How can a small protein grip a surface where greasy side chains lie next to charged ones? That is the problem posed by the phage gp6-like head-tail connector protein from Halopseudomonas xinjiangensis: a binder must cover exposed hydrocarbon without stranding polar groups away from water. All structures and binding outcomes here are computational predictions, and none has been measured.

Target sequence: MLITIEAAKAHLQMDHNDADAEITQLATEASLLVLDYLKKPAIEWQDEAGLPINVPGPVSVAVKLVLGEIFKNREAAADPLSLSVVRLLDRLREPTFA

Starting minibinder: SGFIERLIRRLYERMGEDPQYADIFDEFAEVLREAAEYLSDQELELFYDLFEYVYERYRDDEEKMRALAQEIIDEVRASAERARNQ

Predicted complex (target, then binder):
Amino acid sequence: MLITIEAAKAHLQMDHNDADAEITQLATEASLLVLDYLKKPAIEWQDEAGLPINVPGPVSVAVKLVLGEIFKNREAAADPLSLSVVRLLDRLREPTFA
Amino acid sequence: SGFIERLIRRLYERMGEDPQYADIFDEFAEVLREAAEYLSDQELELFYDLFEYVYERYRDDEEKMRALAQEIIDEVRASAERARNQ
């Protein structure tokens, strides 16, 4: 996971513990989607325990936004890389320096 | 004018005609200016791109748009604070 369970729950406005296992699974999936899209290994931003370390702020936001999309679509979505998710990730891949 | 001022101009050119969200556009611009002392131009532009994505995706869902925009604003502040203390 590239974000903590606390950050994931805060993003989803989850104020109870009943879905922590599902949220952990979805946040891990969101993190893996971002890593795969960026062509980055998990060890770049995770310690040996699998906790997030030195995650850039924009990457942290991207994982949260991906988590929100897959959480919203978990009953209806067939593809975790929906058009919304792909469009989001495309903004992270392109250098934009002038 | 530098990079940050060009980025702020882009924000208002692309989103600024929407008065529904003028307050949060102003807050985002303010936090980007404050963060520019500590964050790289690349980081600032990535945060801008994420904010623009949220606006384009969620502009018709005010509660969601404001919540997500605020999360971006909060992360800009947190990122700047981490950079300032390192």

The binder's third and fourth helices face the target's nonpolar Pro58, Val61, Leu65, Leu88 and Leu92, which are flanked by its His11, Glu69, Arg87 and Arg91. Every substitution is in the binder, and each design is built on and compared with the best design so far.

Q: Phe47 rests on the target's Gly57 and Pro58, and Ile72 on its Val61. What does F47L + I72L do?

A: It ranks lower and is dropped. No reliable binding pose emerges. Leucine may fit less well than a flat ring or a differently branched chain, but neither substitution is isolated.

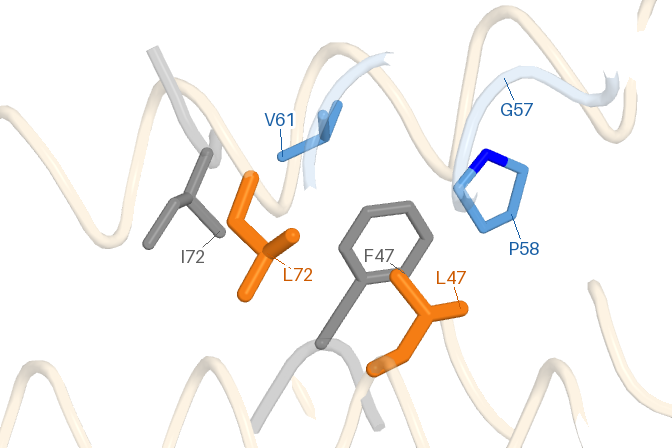
F47L + I72L near the target's Gly57, Pro58 and Val61, with old side chains gray, new ones orange and target residues blue. In every panel, a dashed line is a polar contact in that particular model; the text counts only contacts that most of the models share.

Q: Leu46 touches the target's Pro58 and Leu92, Tyr53 its Leu88 and Arg91, and Glu75 its Gly57 and Val61. How does L46M + Y53W + E75R fare?

A: The calculation strongly disfavors it, so the starting design stays. The binder's placement is uncertain, leaving added bulk and reversed charge as possible causes.

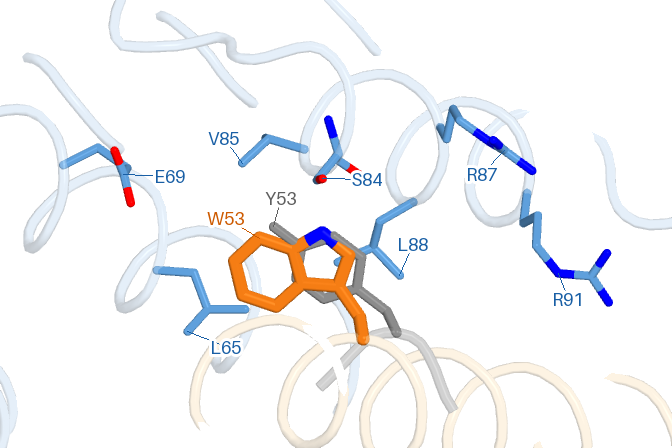
Y53W with the target's Leu65, Glu69, Leu88 and Arg91.

Q: What about L46Q, replacing the leucine that meets the target's Pro58 and Leu92?

A: It is predicted to stabilize the complex and is kept. Gln46 still touches Pro58. The position may be partly exposed, so that an amide tip suits it better than hydrocarbon.

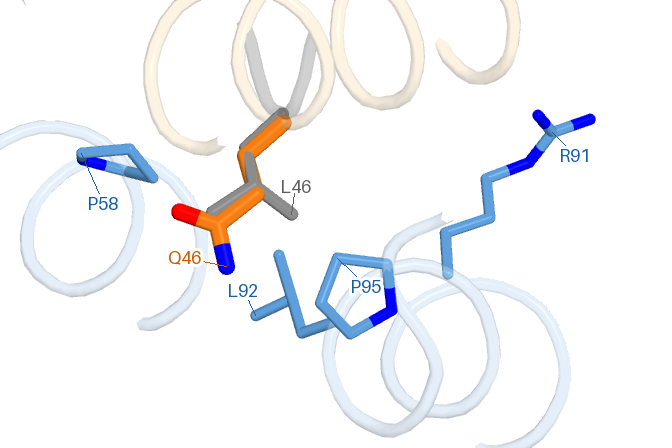
L46Q beside the target's Pro58 and Leu92.

Q: Leu68 lies against the target's Leu65. What follows from L68H?

A: The design ranks higher and is carried forward. His68 retains Leu65 and also reaches the target's His11. A polar ring plausibly suits this border between greasy and polar surface.

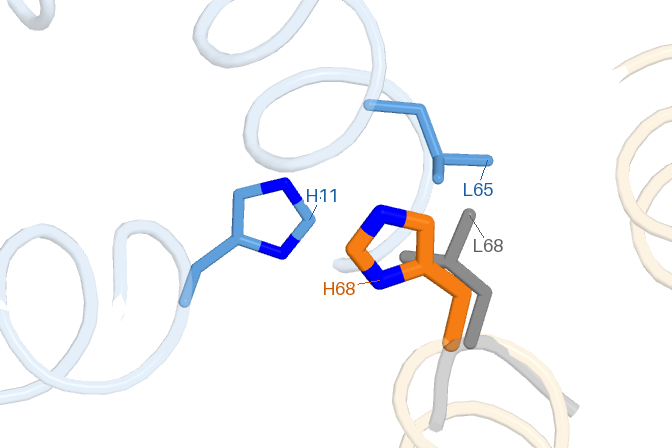
L68H with the target's His11 and Leu65.

Q: Gln42 grazes the target's Thr96, and Ile72 sits on its Val61. How does Q42R + I72M compare?

A: The ranking hardly moves, and neither is kept. Arg42 forms a salt bridge with the target's Glu94, while Met72 only brushes Val61.

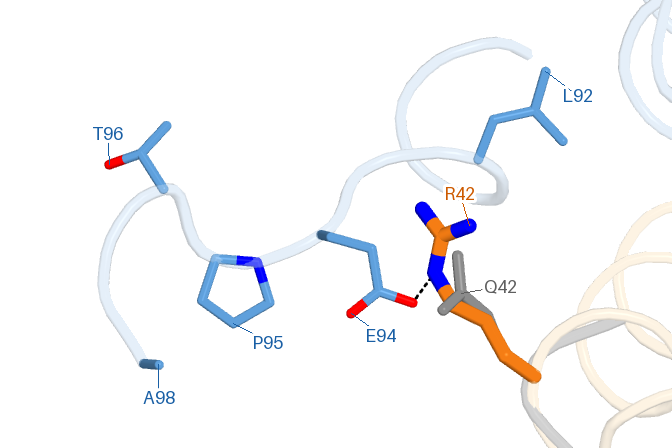
Q42R near the target's Glu94 and Thr96.

Q: And Q42R alone, replacing the glutamine that skims the target's Thr96?

A: The calculation is again indifferent, and Gln42 stays. The bridge to Glu94 reappears, but an exposed ion pair may barely repay the water it displaces. Evidently I72M also made little difference.

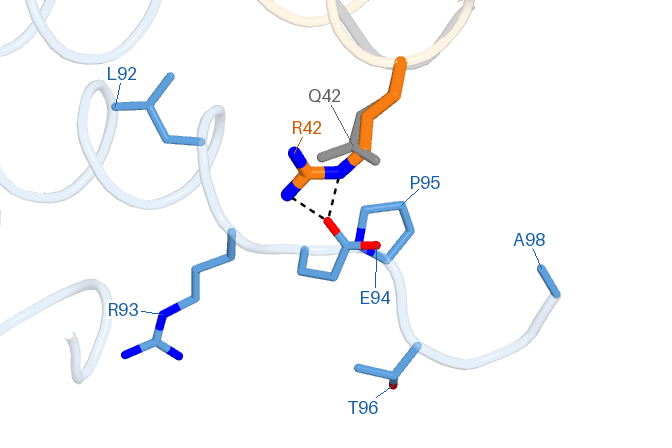
Q42R alongside the target's Leu92, Glu94 and Thr96.

Q: Gln46 touches the target's Pro58, Phe47 its Gly57 and Pro58, and Arg57 pairs with its Glu69 near its Lys72. What does Q46H + F47N + R57I do?

A: It is predicted to destabilize the complex greatly and is discarded. No trustworthy pose remains. Losing the phenyl ring or the salt bridge could matter, but the causes cannot be separated.

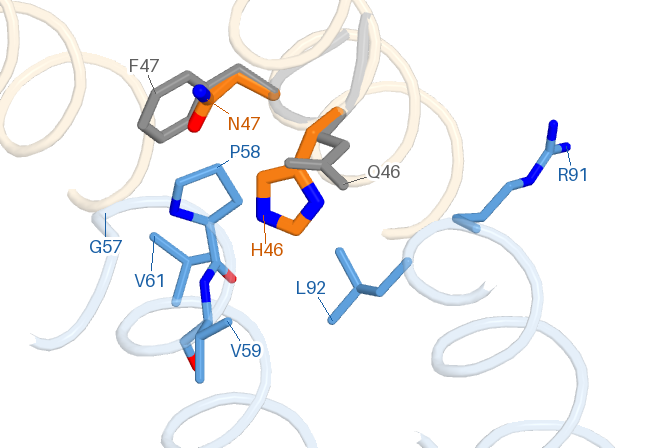
Q46H + F47N overlaid on the earlier design's pose, near the target's Gly57, Pro58 and Leu92.

Q: Phe3 contacts the target's Phe97, Leu50 its Pro58, Val61, Ala62 and Leu92, and Arg57 its Glu69. How does F3L + L50F + R57E fare?

A: It ranks about level and is not adopted. Phe50 extends to the target's Leu65, Leu88 and Arg91, and Phe47 gains Val61. However, Leu3 loses contact, Glu57 faces the like-charged Glu69, and the binder's Glu52 and His68 leave Arg91 and Leu65, respectively. Gains and losses may cancel.

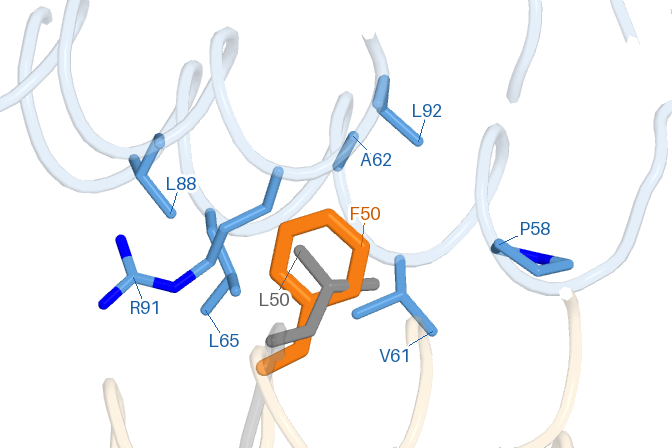
L50F among the target's Pro58, Val61, Leu65 and Leu88.

Q: Gln46 leans on the target's Pro58. What happens with Q46M?

A: The calculation disfavors it, and glutamine stays. Met46 still meets Pro58, but the binder's Ile72 loses the target's Val61. As with leucine, a nonpolar tip seems less suitable here.

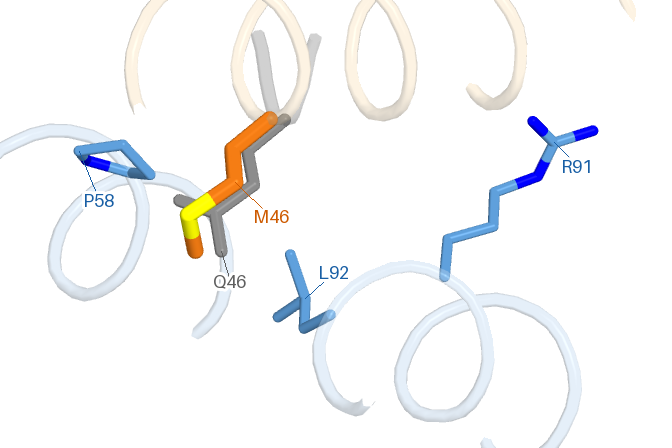
Q46M beside the target's Pro58 and Leu92.

Q: Glu63 only grazes the target's Gln13. What does E63K change?

A: The prediction is essentially unchanged, so it is left out. Lys63 is equally peripheral, which probably makes its charge unimportant.

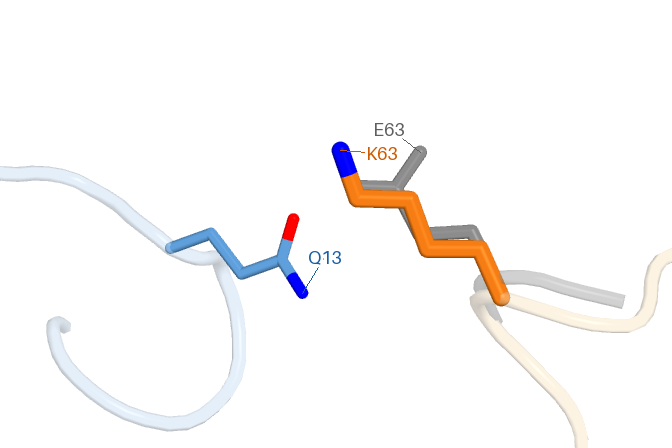
E63K near the target's Gln13.

Q: Leu50 nestles among the target's Pro58, Val61, Ala62 and Leu92. How does L50Y do?

A: It ranks far lower and is rejected. Tyr50 hydrogen-bonds to the Pro58 backbone, but the binder's Val54 and His68 lose the target's Leu65, and Glu52 loses its bridge to Arg91. Since a design with phenylalanine here held level, the hydroxyl may be what this greasy spot cannot accommodate.

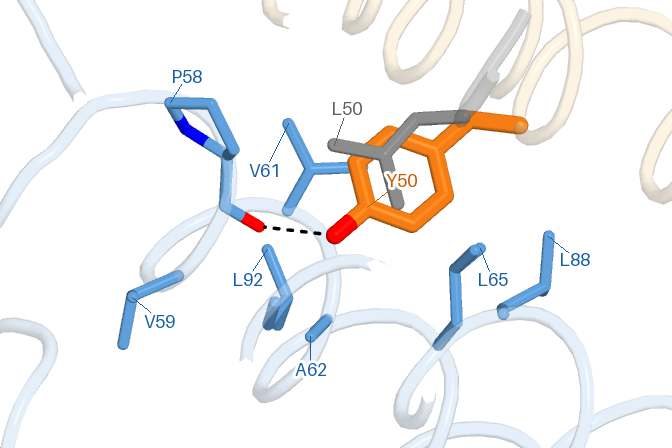
L50Y among the target's Pro58, Val61, Ala62 and Leu65.

Q: Gln46 touches the target's Pro58, while Tyr53 now covers its Leu65 and Leu88 and hydrogen-bonds to its Glu69. What comes of Q46V + Y53Q?

A: A large destabilization is predicted, and both are dropped. The pose is unresolved. Glutamine probably cannot replace the ring's broad packing, though Val46 may contribute.

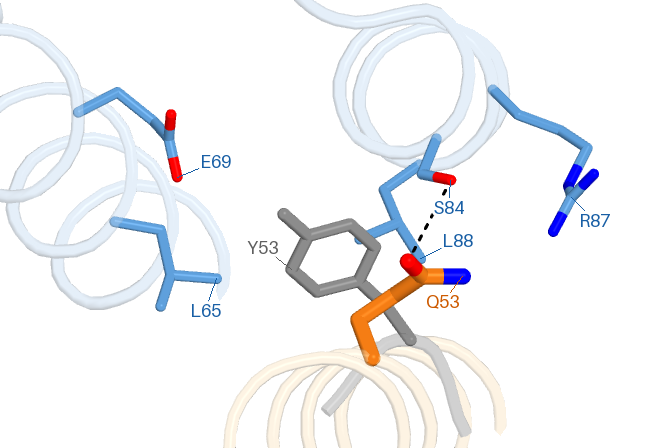
Y53Q with the target's Leu65, Glu69 and Leu88.

Q: Gln42 skims the target's Thr96, and Lys64 has no lasting target contact. What about Q42R + K64T?

A: The calculation favors the pair, and both are kept. Arg42 lies against the target's Glu94 and hydrogen-bonds to its Leu92 backbone, while Thr64 makes no stable contact. Q42R alone was neutral, so K64T appears to matter, alone or in combination, though its contacts do not show how.

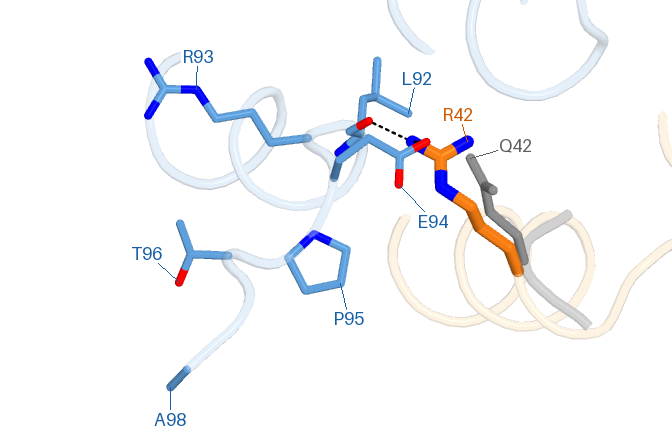
Q42R by the target's Leu92 and Glu94.

Q: Tyr53 contacts the target's Leu65, Glu69, Ser84 and Leu88, Glu71 hydrogen-bonds to its His11, and Arg82 brushes its Val55 and Gly57. How does Y53Q + E71Q + R82S fare?

A: It ranks much lower and is set aside, with no dependable pose. Every design replacing Tyr53 has dropped sharply, which suggests that it matters, although it was never changed alone.

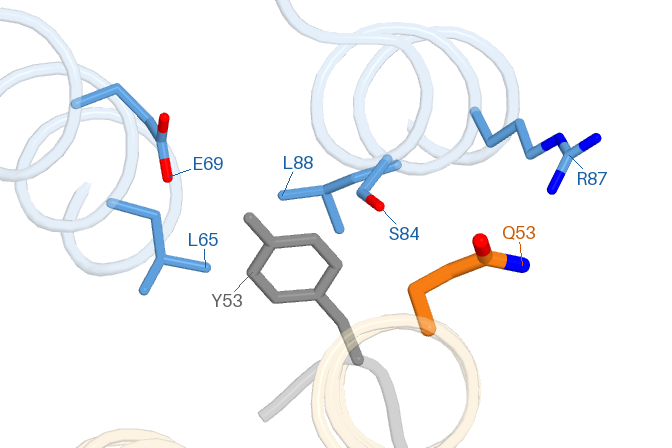
Y53Q near the target's Leu65, Glu69, Ser84 and Leu88.

Q: Gly2 has no regular target contact, Asp49 forms a salt bridge with the target's Arg91, and Glu63 grazes its Gln13. What does G2F + D49G + E63A do?

A: It is predicted to stabilize the complex and becomes the best design so far. Phe2 and Ala63 make no steady contact, and Gly49 scarcely reaches Arg91. Leu50 shifts from the target's Ala62 and Leu88 to Arg91, and Tyr53 gains Arg87 and Arg91. Removing the aspartate may make room for this packing, but no substitution can be credited individually.

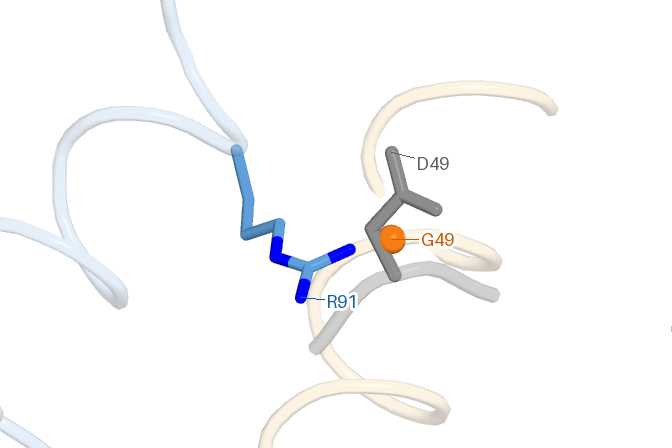
D49G beside the target's Arg91.

Q: Phe47 covers the target's Gly57 and Pro58, Glu56 pairs with its Arg91, and Arg57 with its Glu69. How does F47Y + E56V + R57H compare?

A: It is disfavored by the calculation and not retained. Tyr47 preserves the ring's contacts, but both salt bridges vanish and Tyr53 loses Arg91. These losses are a plausible cause.

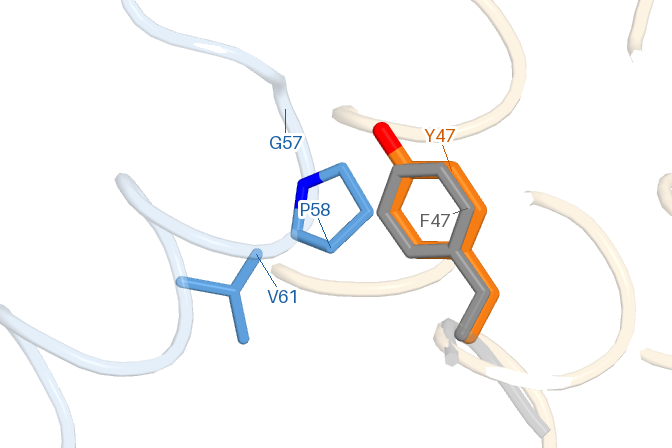
F47Y near the target's Gly57, Pro58 and Val61.

Q: Gln46 now touches the target's Pro58 and Leu92 and hydrogen-bonds to the Leu92 backbone, while Gly49 brushes its Arg91. What does Q46L + G49D do?

A: This reversal ranks lower and is dropped. Leu46 meets the target's Pro58 and Pro95 but cannot make the hydrogen bond. Asp49 returns to Arg91, Leu50 trades Arg91 for Ala62, and Tyr53 loses Arg87. That fits the earlier preference for glutamine without isolating position 49.

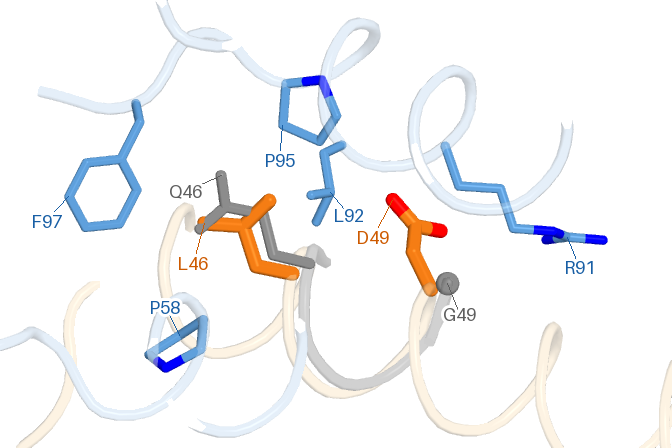
Q46L + G49D with the target's Pro58, Arg91, Leu92 and Pro95.

The best design overall carries G2F + Q42R + L46Q + D49G + E63A + K64T + L68H. It ranks far above the start, and its interface is predicted with confidence.

Final sequence: SFFIERLIRRLYERMGEDPQYADIFDEFAEVLREAAEYLSDRELEQFYGLFEYVYERYRDDEATMRAHAQEIIDEVRASAERARNQ

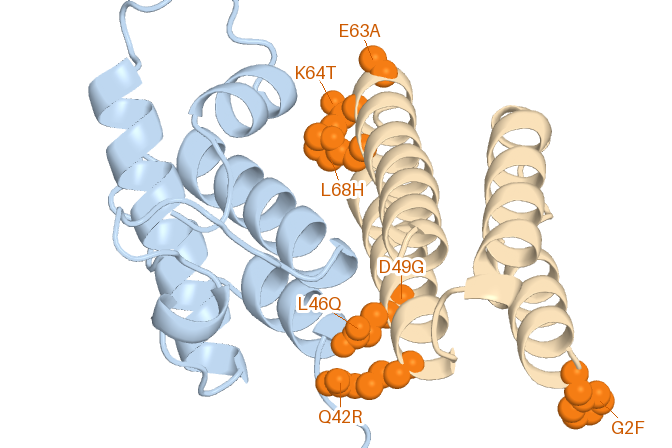
The final complex, with the target pale blue, the binder pale orange and side chains that differ from the start as orange spheres.

What does this target want? The predictions favor a nonpolar center, with the binder's Phe47, Leu50, Val54 and Ile72 covering the target's Gly57, Pro58, Val61 and Leu65. The binder's Tyr53 spans greasy and polar surface, packing on the target's Arg87, Leu88 and Arg91 while hydrogen-bonding to Glu69.

At the edges, the clearest predicted gains come from polar side chains that still pack: binder Gln46 by the target's Pro58 and Leu92, and His68 by its His11 and Leu65. Around them, the binder's Glu52 and Glu56 pair with Arg91, Arg57 and Tyr58 engage Glu69, Glu71 meets His11, and Arg42 reaches Glu94, though these contacts are not individually shown to help.

The calculations argue against tyrosine at binder position 50, leucine or methionine at 46 and, less directly, replacing Tyr53 or giving up the ring at 47. A new salt bridge or hydrogen bond is no guarantee of a predicted gain, especially if it disturbs neighboring packing.